The target is a chitin-binding type-3 domain-containing protein from Brevibacterium. Its site combines a helical face, where nonpolar side chains lie among charged ones, with neighbouring loops. The binder is a 66-residue minibinder that lays two helices against this surface.

Target sequence: MIDTELERRKTLATAGQKLDTIVREVLTAEGVEQGEEWESGKSYPKSWTVTRDGITYTSQIPNNVWPPGDTNDPQTGRWWKPETTDEAAEENIWAEWVDVVVGEVWEYEGDDYKVLQAHTTQPGWEPPNAPALWEKVK

Starting binder sequence: SKEEELKAIRQIYTDELQYLQIIEEYYPDRDEEYQKQLKIQIKPLKKLIKYIDRLLKIIKKRKKKQ

A model of the two together, with the target as the first chain:
Amino acid sequence: MIDTELERRKTLATAGQKLDTIVREVLTAEGVEQGEEWESGKSYPKSWTVTRDGITYTSQIPNNVWPPGDTNDPQTGRWWKPETTDEAAEENIWAEWVDVVVGEVWEYEGDDYKVLQAHTTQPGWEPPNAPALWEKVK
Amino acid sequence: SKEEELKAIRQIYTDELQYLQIIEEYYPDRDEEYQKQLKIQIKPLKKLIKYIDRLLKIIKKRKKKQ
């Protein structure tokens, strides 16, 4: 019952990792370099970088078939981390898709918040909306 | 081999897609968030199956040249 669902998810995860490795090999063999223009119909491995409309994105997931910066479906566009969020993260200003560590203090909308649990930030987990992850410091 | 591995992955994704499509068809009155999550899972499976078919064609071409 529960074991069957767990087995299904494990099978999918293993298949996904194998495919990600194969895709990485194919892209390399085809001479595709990091930061080249995103192409619809291709799959990109985790951590691979592409460019779309002048912005460079890094894949946050394996087997990434989502368009980066997709304004028609903001959730699907969030599987790609845009380069511009790195500048905010260097100043500890909260941004989506950055790794945060317990004890760090980050700014969000003029207030400081302390990280309670290590995580990767994401939409909907802004510090005021995630009291299990963040504690207001002032 | 890579070809055999890709075919096995394709089958796993095909089975999963069929499973999710049956759920989508049989339980259309589930709440809006549930249906949204089904579509987010279904869409990439369709794209990945198509991409695997492209990879299999590339591998087949390389074998013929060798």

All structures and binding outcomes here are predictions, with no experimental affinity measurements behind them. Each mutant is built on and compared with the current lead, initially the starting binder.

## Mutant 1: positions 36 and 52

The binder receives threonine in place of Lys36, which has no steady target contact, and phenylalanine in place of Ile52, which rests against the target's Leu19. Predicted affinity decreases. Phe52 still meets Leu19, but the binder's Arg54 trades its hydrogen bond to the target's Gly41 backbone for a salt bridge with Glu39, close to the like-charged Lys42. The larger ring may shift the second helix.

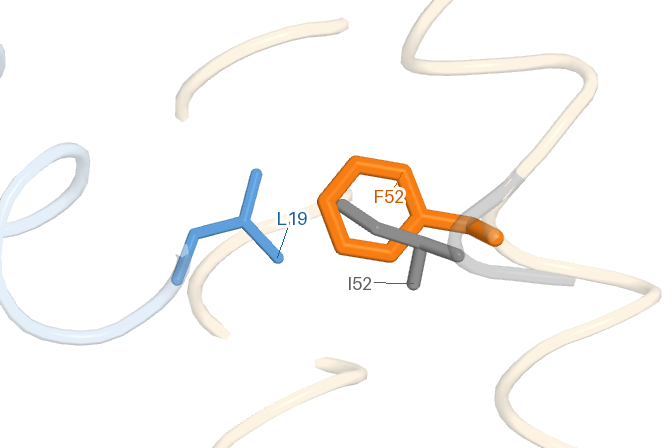
Phenylalanine (orange) in place of Ile52 (gray), with the target's Leu19 (blue). Only one of the repeated predictions is pictured each time, with dashes for its possible hydrogen bonds; the text counts only contacts that most of the models share.

## Mutant 2: positions 9 and 16

This mutant has lysine in place of Ile9, which sits against the target's Ala15, Lys18 and Leu19, and glutamine in place of Glu16, which pairs with the target's Arg8 and touches Leu12. Predicted affinity decreases sharply, and no reliable binding pose emerges. Putting a charge on a nonpolar patch and removing a salt bridge could both contribute.

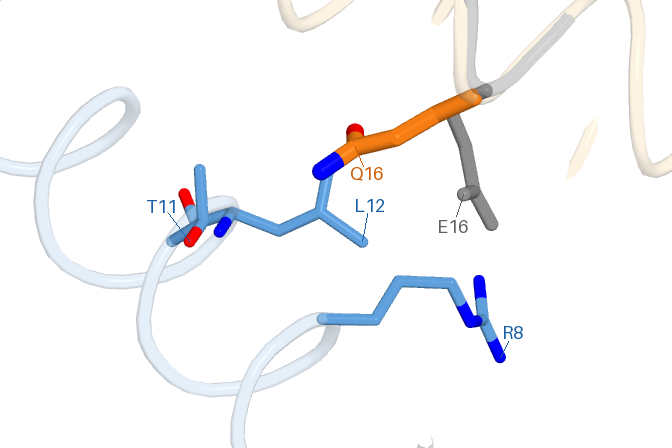
Glutamine in place of Glu16, overlaid on the lead's pose, with the target's Arg8, Thr11 and Leu12.

## Mutant 3: positions 9 and 44

Next come aspartate in place of Ile9, on that same patch, and asparagine in place of Pro44, which lies against the target's Trp66. A large decrease in predicted affinity follows, with the binder's placement uncertain. Burying a carboxylate is costly, making Asp9 a plausible cause.

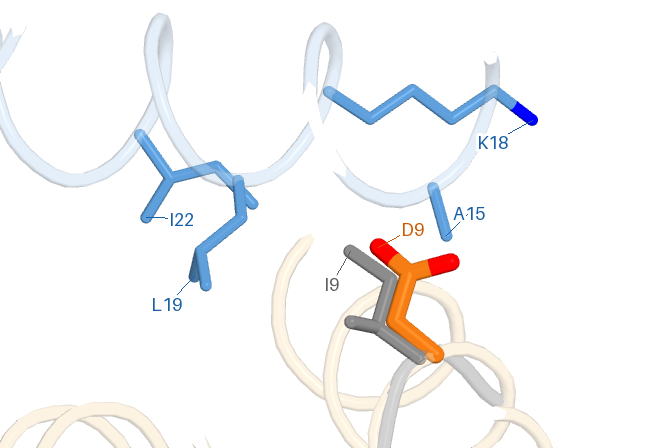
Aspartate in place of Ile9, overlaid on the lead's pose, with the target's Ala15, Lys18, Leu19 and Ile22.

## Mutant 4: positions 9 and 16

The substitutions are valine in place of Ile9, over the target's Ala15, Lys18 and Leu19, and tyrosine in place of Glu16, the partner of its Arg8. Predicted affinity decreases. The shorter Val9 reaches only Ala15, while Tyr16 touches Arg8 and Leu12 but cannot form a salt bridge. Either loss may matter.

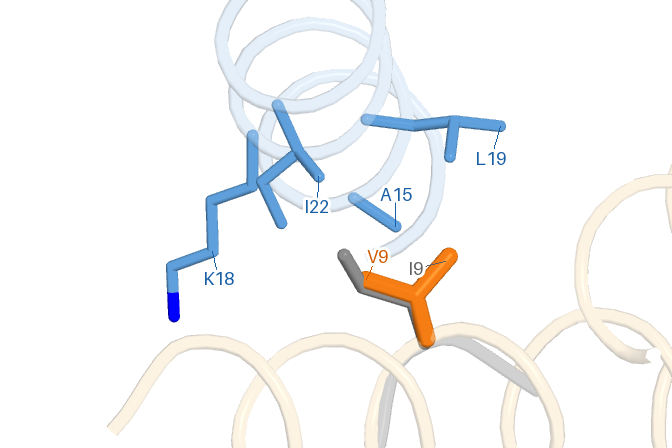
Valine in place of Ile9, with the target's Ala15, Lys18, Leu19 and Ile22.

## Mutant 5: positions 48 and 55

Here the binder has tyrosine in place of Leu48, which contacts the target's Asn63 and Val65, and aspartate in place of Leu55, which covers the target's Val26. The result is a decrease in predicted affinity. Both new residues keep those neighbours, but a charge probably suits Val26 poorly, and Tyr48 may crowd the interface.

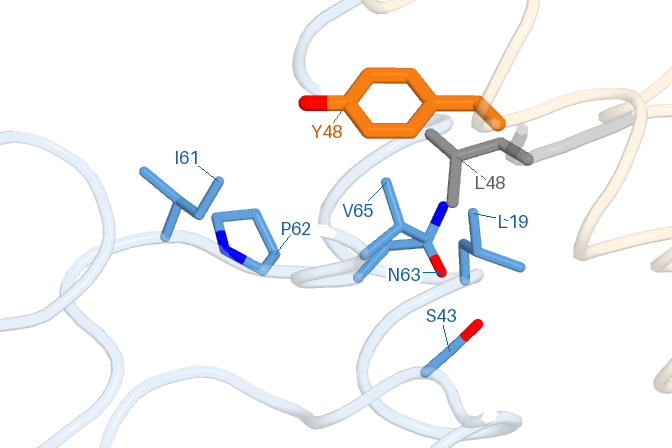
Tyrosine in place of Leu48, with target residues including Asn63 and Val65.

## Mutant 6: positions 13 and 43

This mutant combines leucine in place of Tyr13, which lies on the target's Leu12 and Leu19, with valine in place of Lys43, beside the target's Trp66. Predicted affinity is essentially unchanged, and the lead stays. Leu13 only grazes the two leucines, but Val43 keeps the Trp66 contact and the binder's Leu48 now reaches Leu19, perhaps compensating.

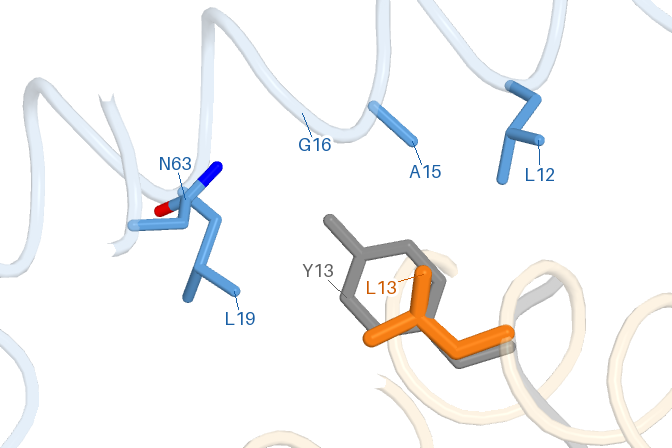
Leucine in place of Tyr13, with target residues including Leu12, Ala15 and Leu19.

## Mutant 7: positions 31 and 37

The binder takes proline in place of Asp31, a loop residue without steady target contact, and glutamate in place of Gln37, which brushes the target's Gln75. Predicted affinity increases, and this becomes the current lead. Glu37 forms a salt bridge with the target's Arg78, and the binder's Ile40 gains contact with the target's Trp79. The charge pair is a likely contributor, though Pro31 could help by stiffening the loop.

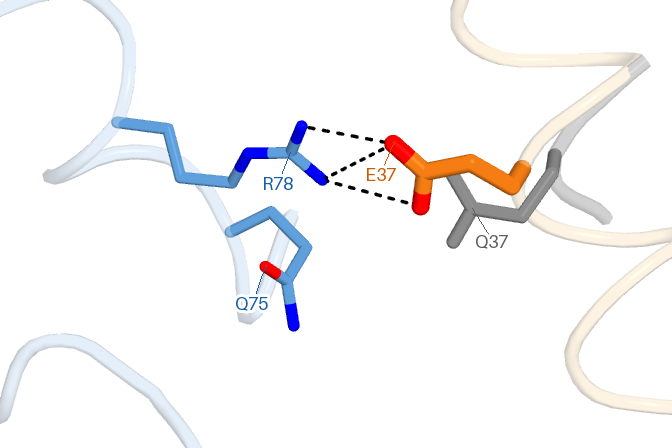
Glutamate in place of Gln37, with the target's Gln75 and Arg78.

## Mutant 8: positions 13 and 36

Now there is histidine in place of Tyr13, over the target's Leu12 and Leu19, and alanine in place of Lys36, which lacks a steady partner. Predicted affinity decreases. His13 touches Leu12 and Ala15 but misses Leu19, and the Glu37 salt bridge disappears. A more polar ring may suit this hydrophobic patch poorly.

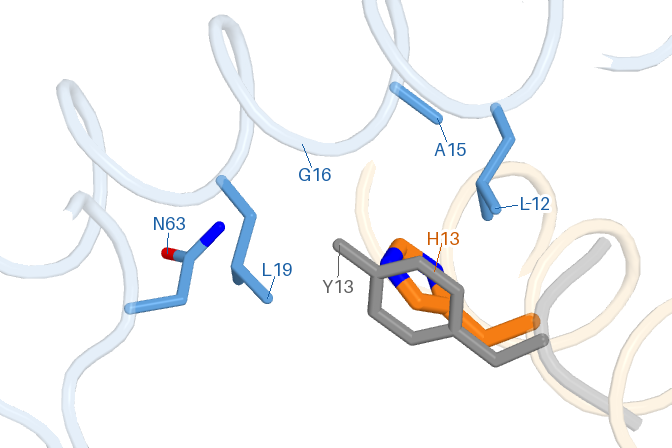
Histidine in place of Tyr13, with target residues including Leu12, Ala15 and Leu19.

## Mutant 9: positions 12 and 51

This pair is tyrosine in place of Ile12, which contacts the target's Thr11 and Ala15, and serine in place of Tyr51, which spans the target's Val23, Lys42 and Ser43. Predicted affinity decreases steeply. Tyr12 keeps only Thr11, Ser51 hardly reaches the target, and the binder's Arg54 loses its backbone hydrogen bond. Poorer packing on both helices is the likely reason.

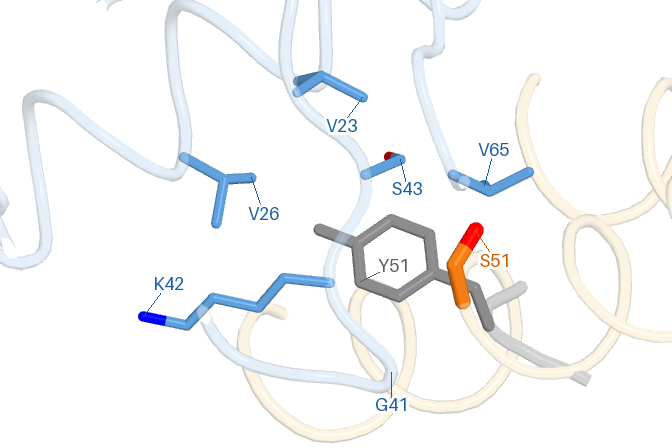
Serine in place of Tyr51, with target residues including Val23, Lys42 and Ser43.

## Mutant 10: positions 5 and 52

The binder carries arginine in place of Glu5, which leans on the target's Lys18 and Ile22, and valine in place of Ile52, against the target's Leu19. Again the two act together, and predicted affinity decreases. Arg5 finds no steady contact, possibly repelled by Lys18, while Val52 still touches Leu19 with a smaller side chain.

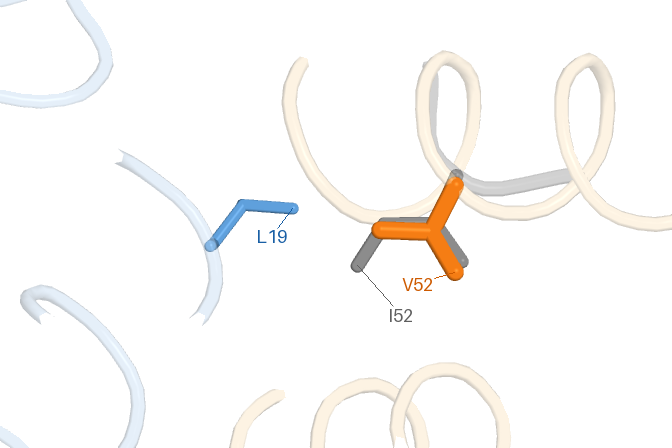
Valine in place of Ile52, with the target's Leu19.

## Mutant 11: positions 2, 51 and 52

This mutant has glutamine in place of Lys2, arginine in place of Tyr51 and phenylalanine in place of Ile52. On the target, Lys2 touches Ile22 and pairs with Glu25, Tyr51 meets Val23, Lys42 and Ser43, and Ile52 meets Leu19.

Predicted affinity decreases. Gln2 hydrogen-bonds to Glu25, and Phe52 stays on Leu19. Arg51 hydrogen-bonds to the target's backbone at Gly41 and Lys42, while the binder's Arg54 loses its own bond there. The new bonds may not repay the cost of tucking a charge into the interface.

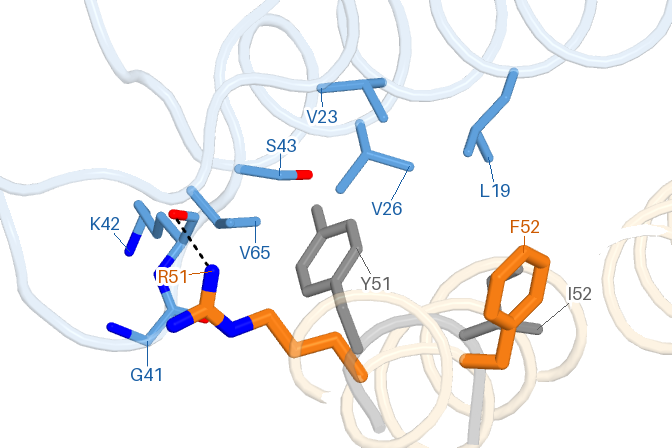
Arginine in place of Tyr51 and phenylalanine in place of Ile52, with target residues including Leu19, Gly41 and Lys42.

## Mutant 12: positions 13, 51 and 58

The substitutions are phenylalanine in place of Tyr13, isoleucine in place of Tyr51 and lysine in place of Ile58. Tyr13 covers the target's Leu12 and Leu19, Tyr51 its Val23, Lys42 and Ser43, and Ile58 has no steady contact.

Predicted affinity increases, making this the current lead. Phe13 adds Ala15 to its contacts, Ile51 retains Lys42 and Ser43, and Lys58 forms a salt bridge with the target's Glu30. Shedding two hydroxyls may ease burial while the charge pair secures the edge, but the effects cannot be separated.

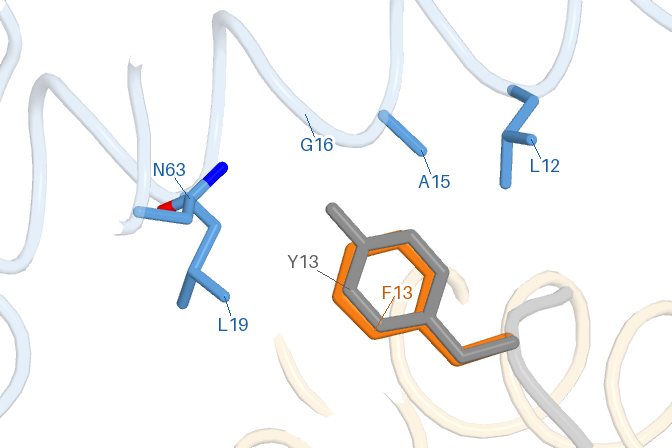
Phenylalanine in place of Tyr13, with target residues including Leu12, Ala15 and Leu19.

## Mutant 13: positions 2, 19 and 44

Here the binder has isoleucine in place of Lys2, arginine in place of Tyr19 and asparagine in place of Pro44. The old residues contact the target at Ile22 and Glu25, at Arg8, and at Trp66, respectively. Predicted affinity holds steady, so the lead stays. Ile2 loses contact and Arg19 sits against the like-charged Arg8, while Asn44 adds a hydrogen bond to Trp66. This tolerance suggests that Asp9 was the main problem in mutant 3.

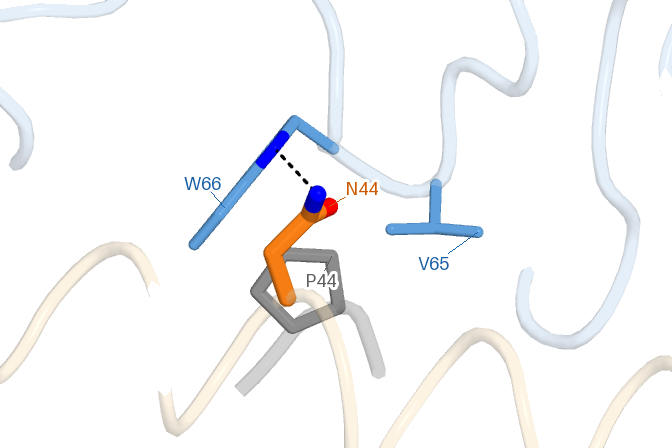
Asparagine in place of Pro44, with the target's Val65 and Trp66.

## Mutant 14: positions 2 and 19

This mutant pairs threonine in place of Lys2, which meets the target's Ile22 and Glu25, with arginine in place of Tyr19, beside the target's Arg8. There is no appreciable change in predicted affinity, and the lead is kept. Thr2 touches only Ile22, Arg19 again adjoins Arg8, and the binder's Glu5 loses its contacts. These outer contacts apparently contribute little.

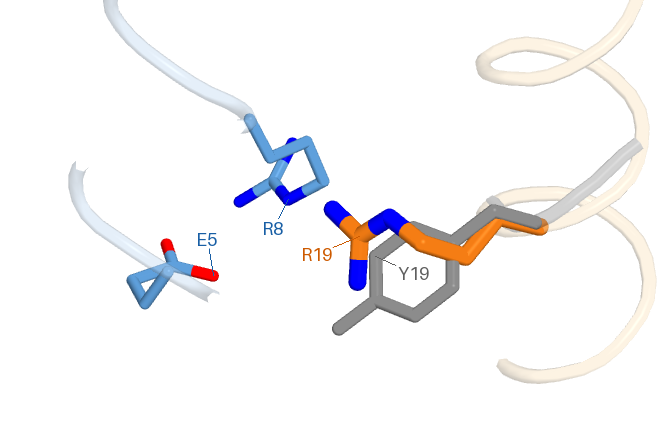
Arginine in place of Tyr19, with the target's Glu5 and Arg8.

## Mutant 15: positions 13 and 37

The binder receives glutamate in place of Phe13, which covers the target's Leu12, Ala15 and Leu19, and glutamine in place of Glu37, the partner of its Arg78. Predicted affinity decreases. Glu13 makes only glancing contact, and Gln37 merely brushes the target's Gln75. Lost hydrophobic cover and the missing salt bridge could each be responsible.

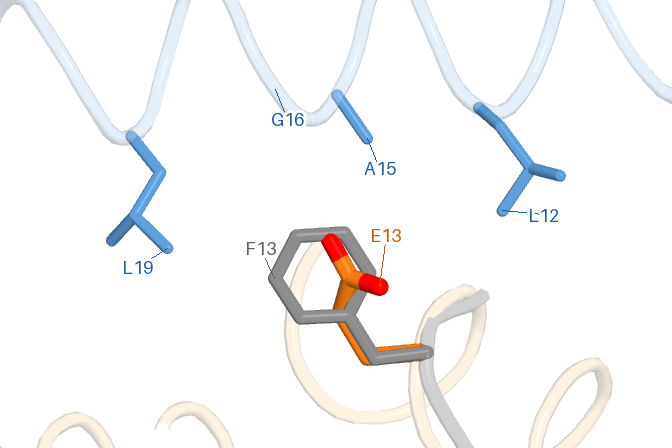
Glutamate in place of Phe13, with the target's Leu12, Ala15, Gly16 and Leu19.

## Mutant 16: positions 51 and 54

Next are alanine in place of Ile51, against the target's Lys42 and Ser43, and glutamine in place of Arg54, which hydrogen-bonds to the target's Gly41 backbone. The decrease in predicted affinity is large. Ala51 scarcely reaches the loop, and Gln54 touches Gly41 without the bond. Together with mutant 9, this suggests that position 51 needs bulk.

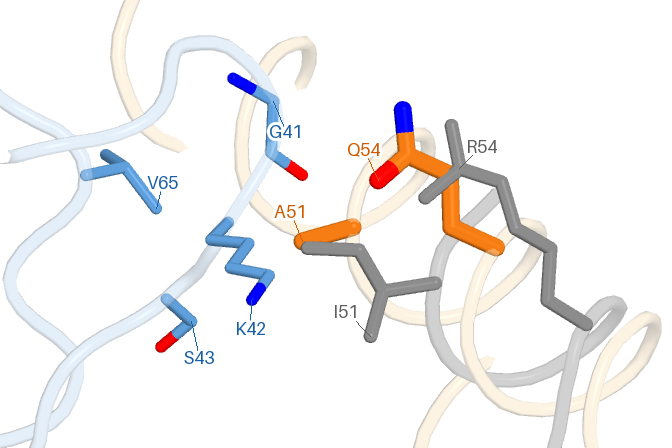
Alanine in place of Ile51 and glutamine in place of Arg54, with the target's Gly41, Lys42, Ser43 and Val65.

## Mutant 17: positions 19, 44 and 55

This mutant has valine in place of Tyr19, leucine in place of Pro44 and proline in place of Leu55, residues that contact the target's Arg8, Trp66 and Val26, respectively. Predicted affinity decreases sharply. Val19 only skims Arg8, Leu44 stays on Trp66, and Pro55 loses Val26. Proline lacks the backbone NH that a helix relies on, so distortion at position 55 is a likely cause.

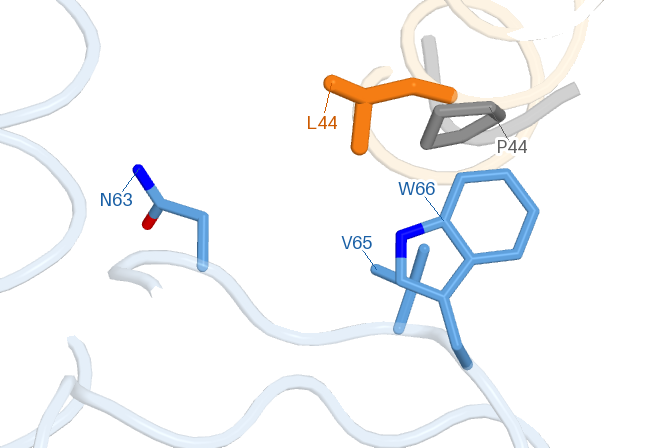
Leucine in place of Pro44, with the target's Asn63, Val65 and Trp66.

## Mutant 18: positions 37, 48 and 54

The binder takes arginine in place of Glu37, tyrosine in place of Leu48 and isoleucine in place of Arg54. The old residues engage the target's Arg78, its Asn63 and Val65, and its Gly41 backbone, respectively. Predicted affinity decreases. Tyr48 keeps both neighbours, but Arg37 has no steady partner and Ile54 hardly meets Gly41. Losing two polar anchors probably contributes.

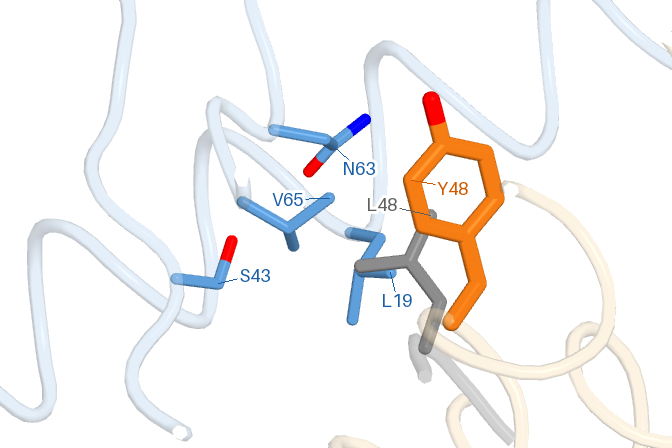
Tyrosine in place of Leu48, with the target's Leu19, Ser43, Asn63 and Val65.

## Mutant 19: positions 9, 12 and 16

This mutant combines leucine in place of Ile9, histidine in place of Ile12 and lysine in place of Glu16. The isoleucines together cover the target's Thr11, Leu12, Ala15, Lys18 and Leu19, while Glu16 pairs with its Arg8. Predicted affinity decreases greatly, and no dependable pose remains. Lys16 may repel Arg8, and the other substitutions may spoil the close nonpolar fit.

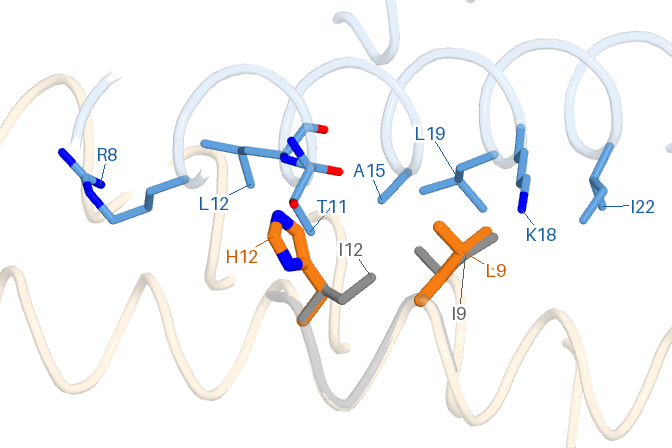
Histidine in place of Ile12 and leucine in place of Ile9, overlaid on the lead's pose, with target residues including Thr11, Ala15 and Leu19.

## What the predictions favor

The best design is mutant 12, which carries Phe13, Pro31, Glu37, Ile51 and Lys58. Its interface is confidently modelled, and its predicted affinity exceeds that of the starting binder.

Final binder sequence: SKEEELKAIRQIFTDELQYLQIIEEYYPDRPEEYQKELKIQIKPLKKLIKIIDRLLKKIKKRKKKQ

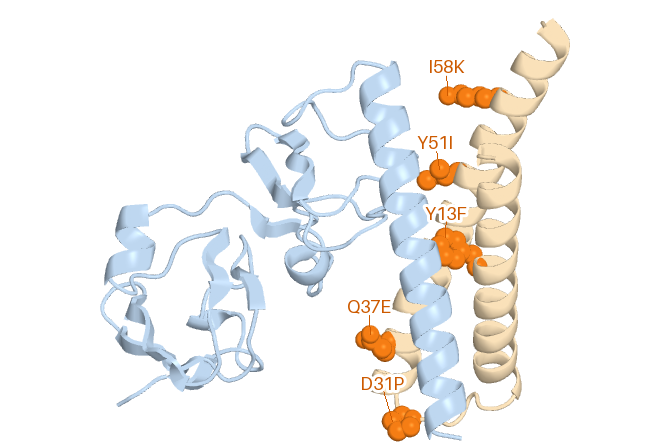
The final complex, with the target in pale blue, the binder in pale orange and the side chains that differ from the start as orange spheres.

Because substitutions came in groups, each preference is an inference. On the binder's first helix, the predictions favor Ile9, Ile12 and a hydrophobic residue such as Phe13 over the target's Leu12, Ala15 and Leu19, with Glu16 facing its Arg8. On the second, they favor Leu48 against the target's Asn63 and Val65, a substantial nonpolar residue at 51 against its Lys42 and Ser43, Ile52 on its Leu19 and Leu55 on its Val26.

Around this core, the favored polar links join the binder's Glu37, Arg54 and Lys58 to the target's Arg78, Gly41 backbone and Glu30, respectively. Binder positions 2, 19, 43 and 44 tolerate some change. The predictions argue against charges at 9, 13 or 55, tiny side chains at 51, aromatic rings at 12, 48 or 52, proline at 55, and removing the negative charge at 16 or 37.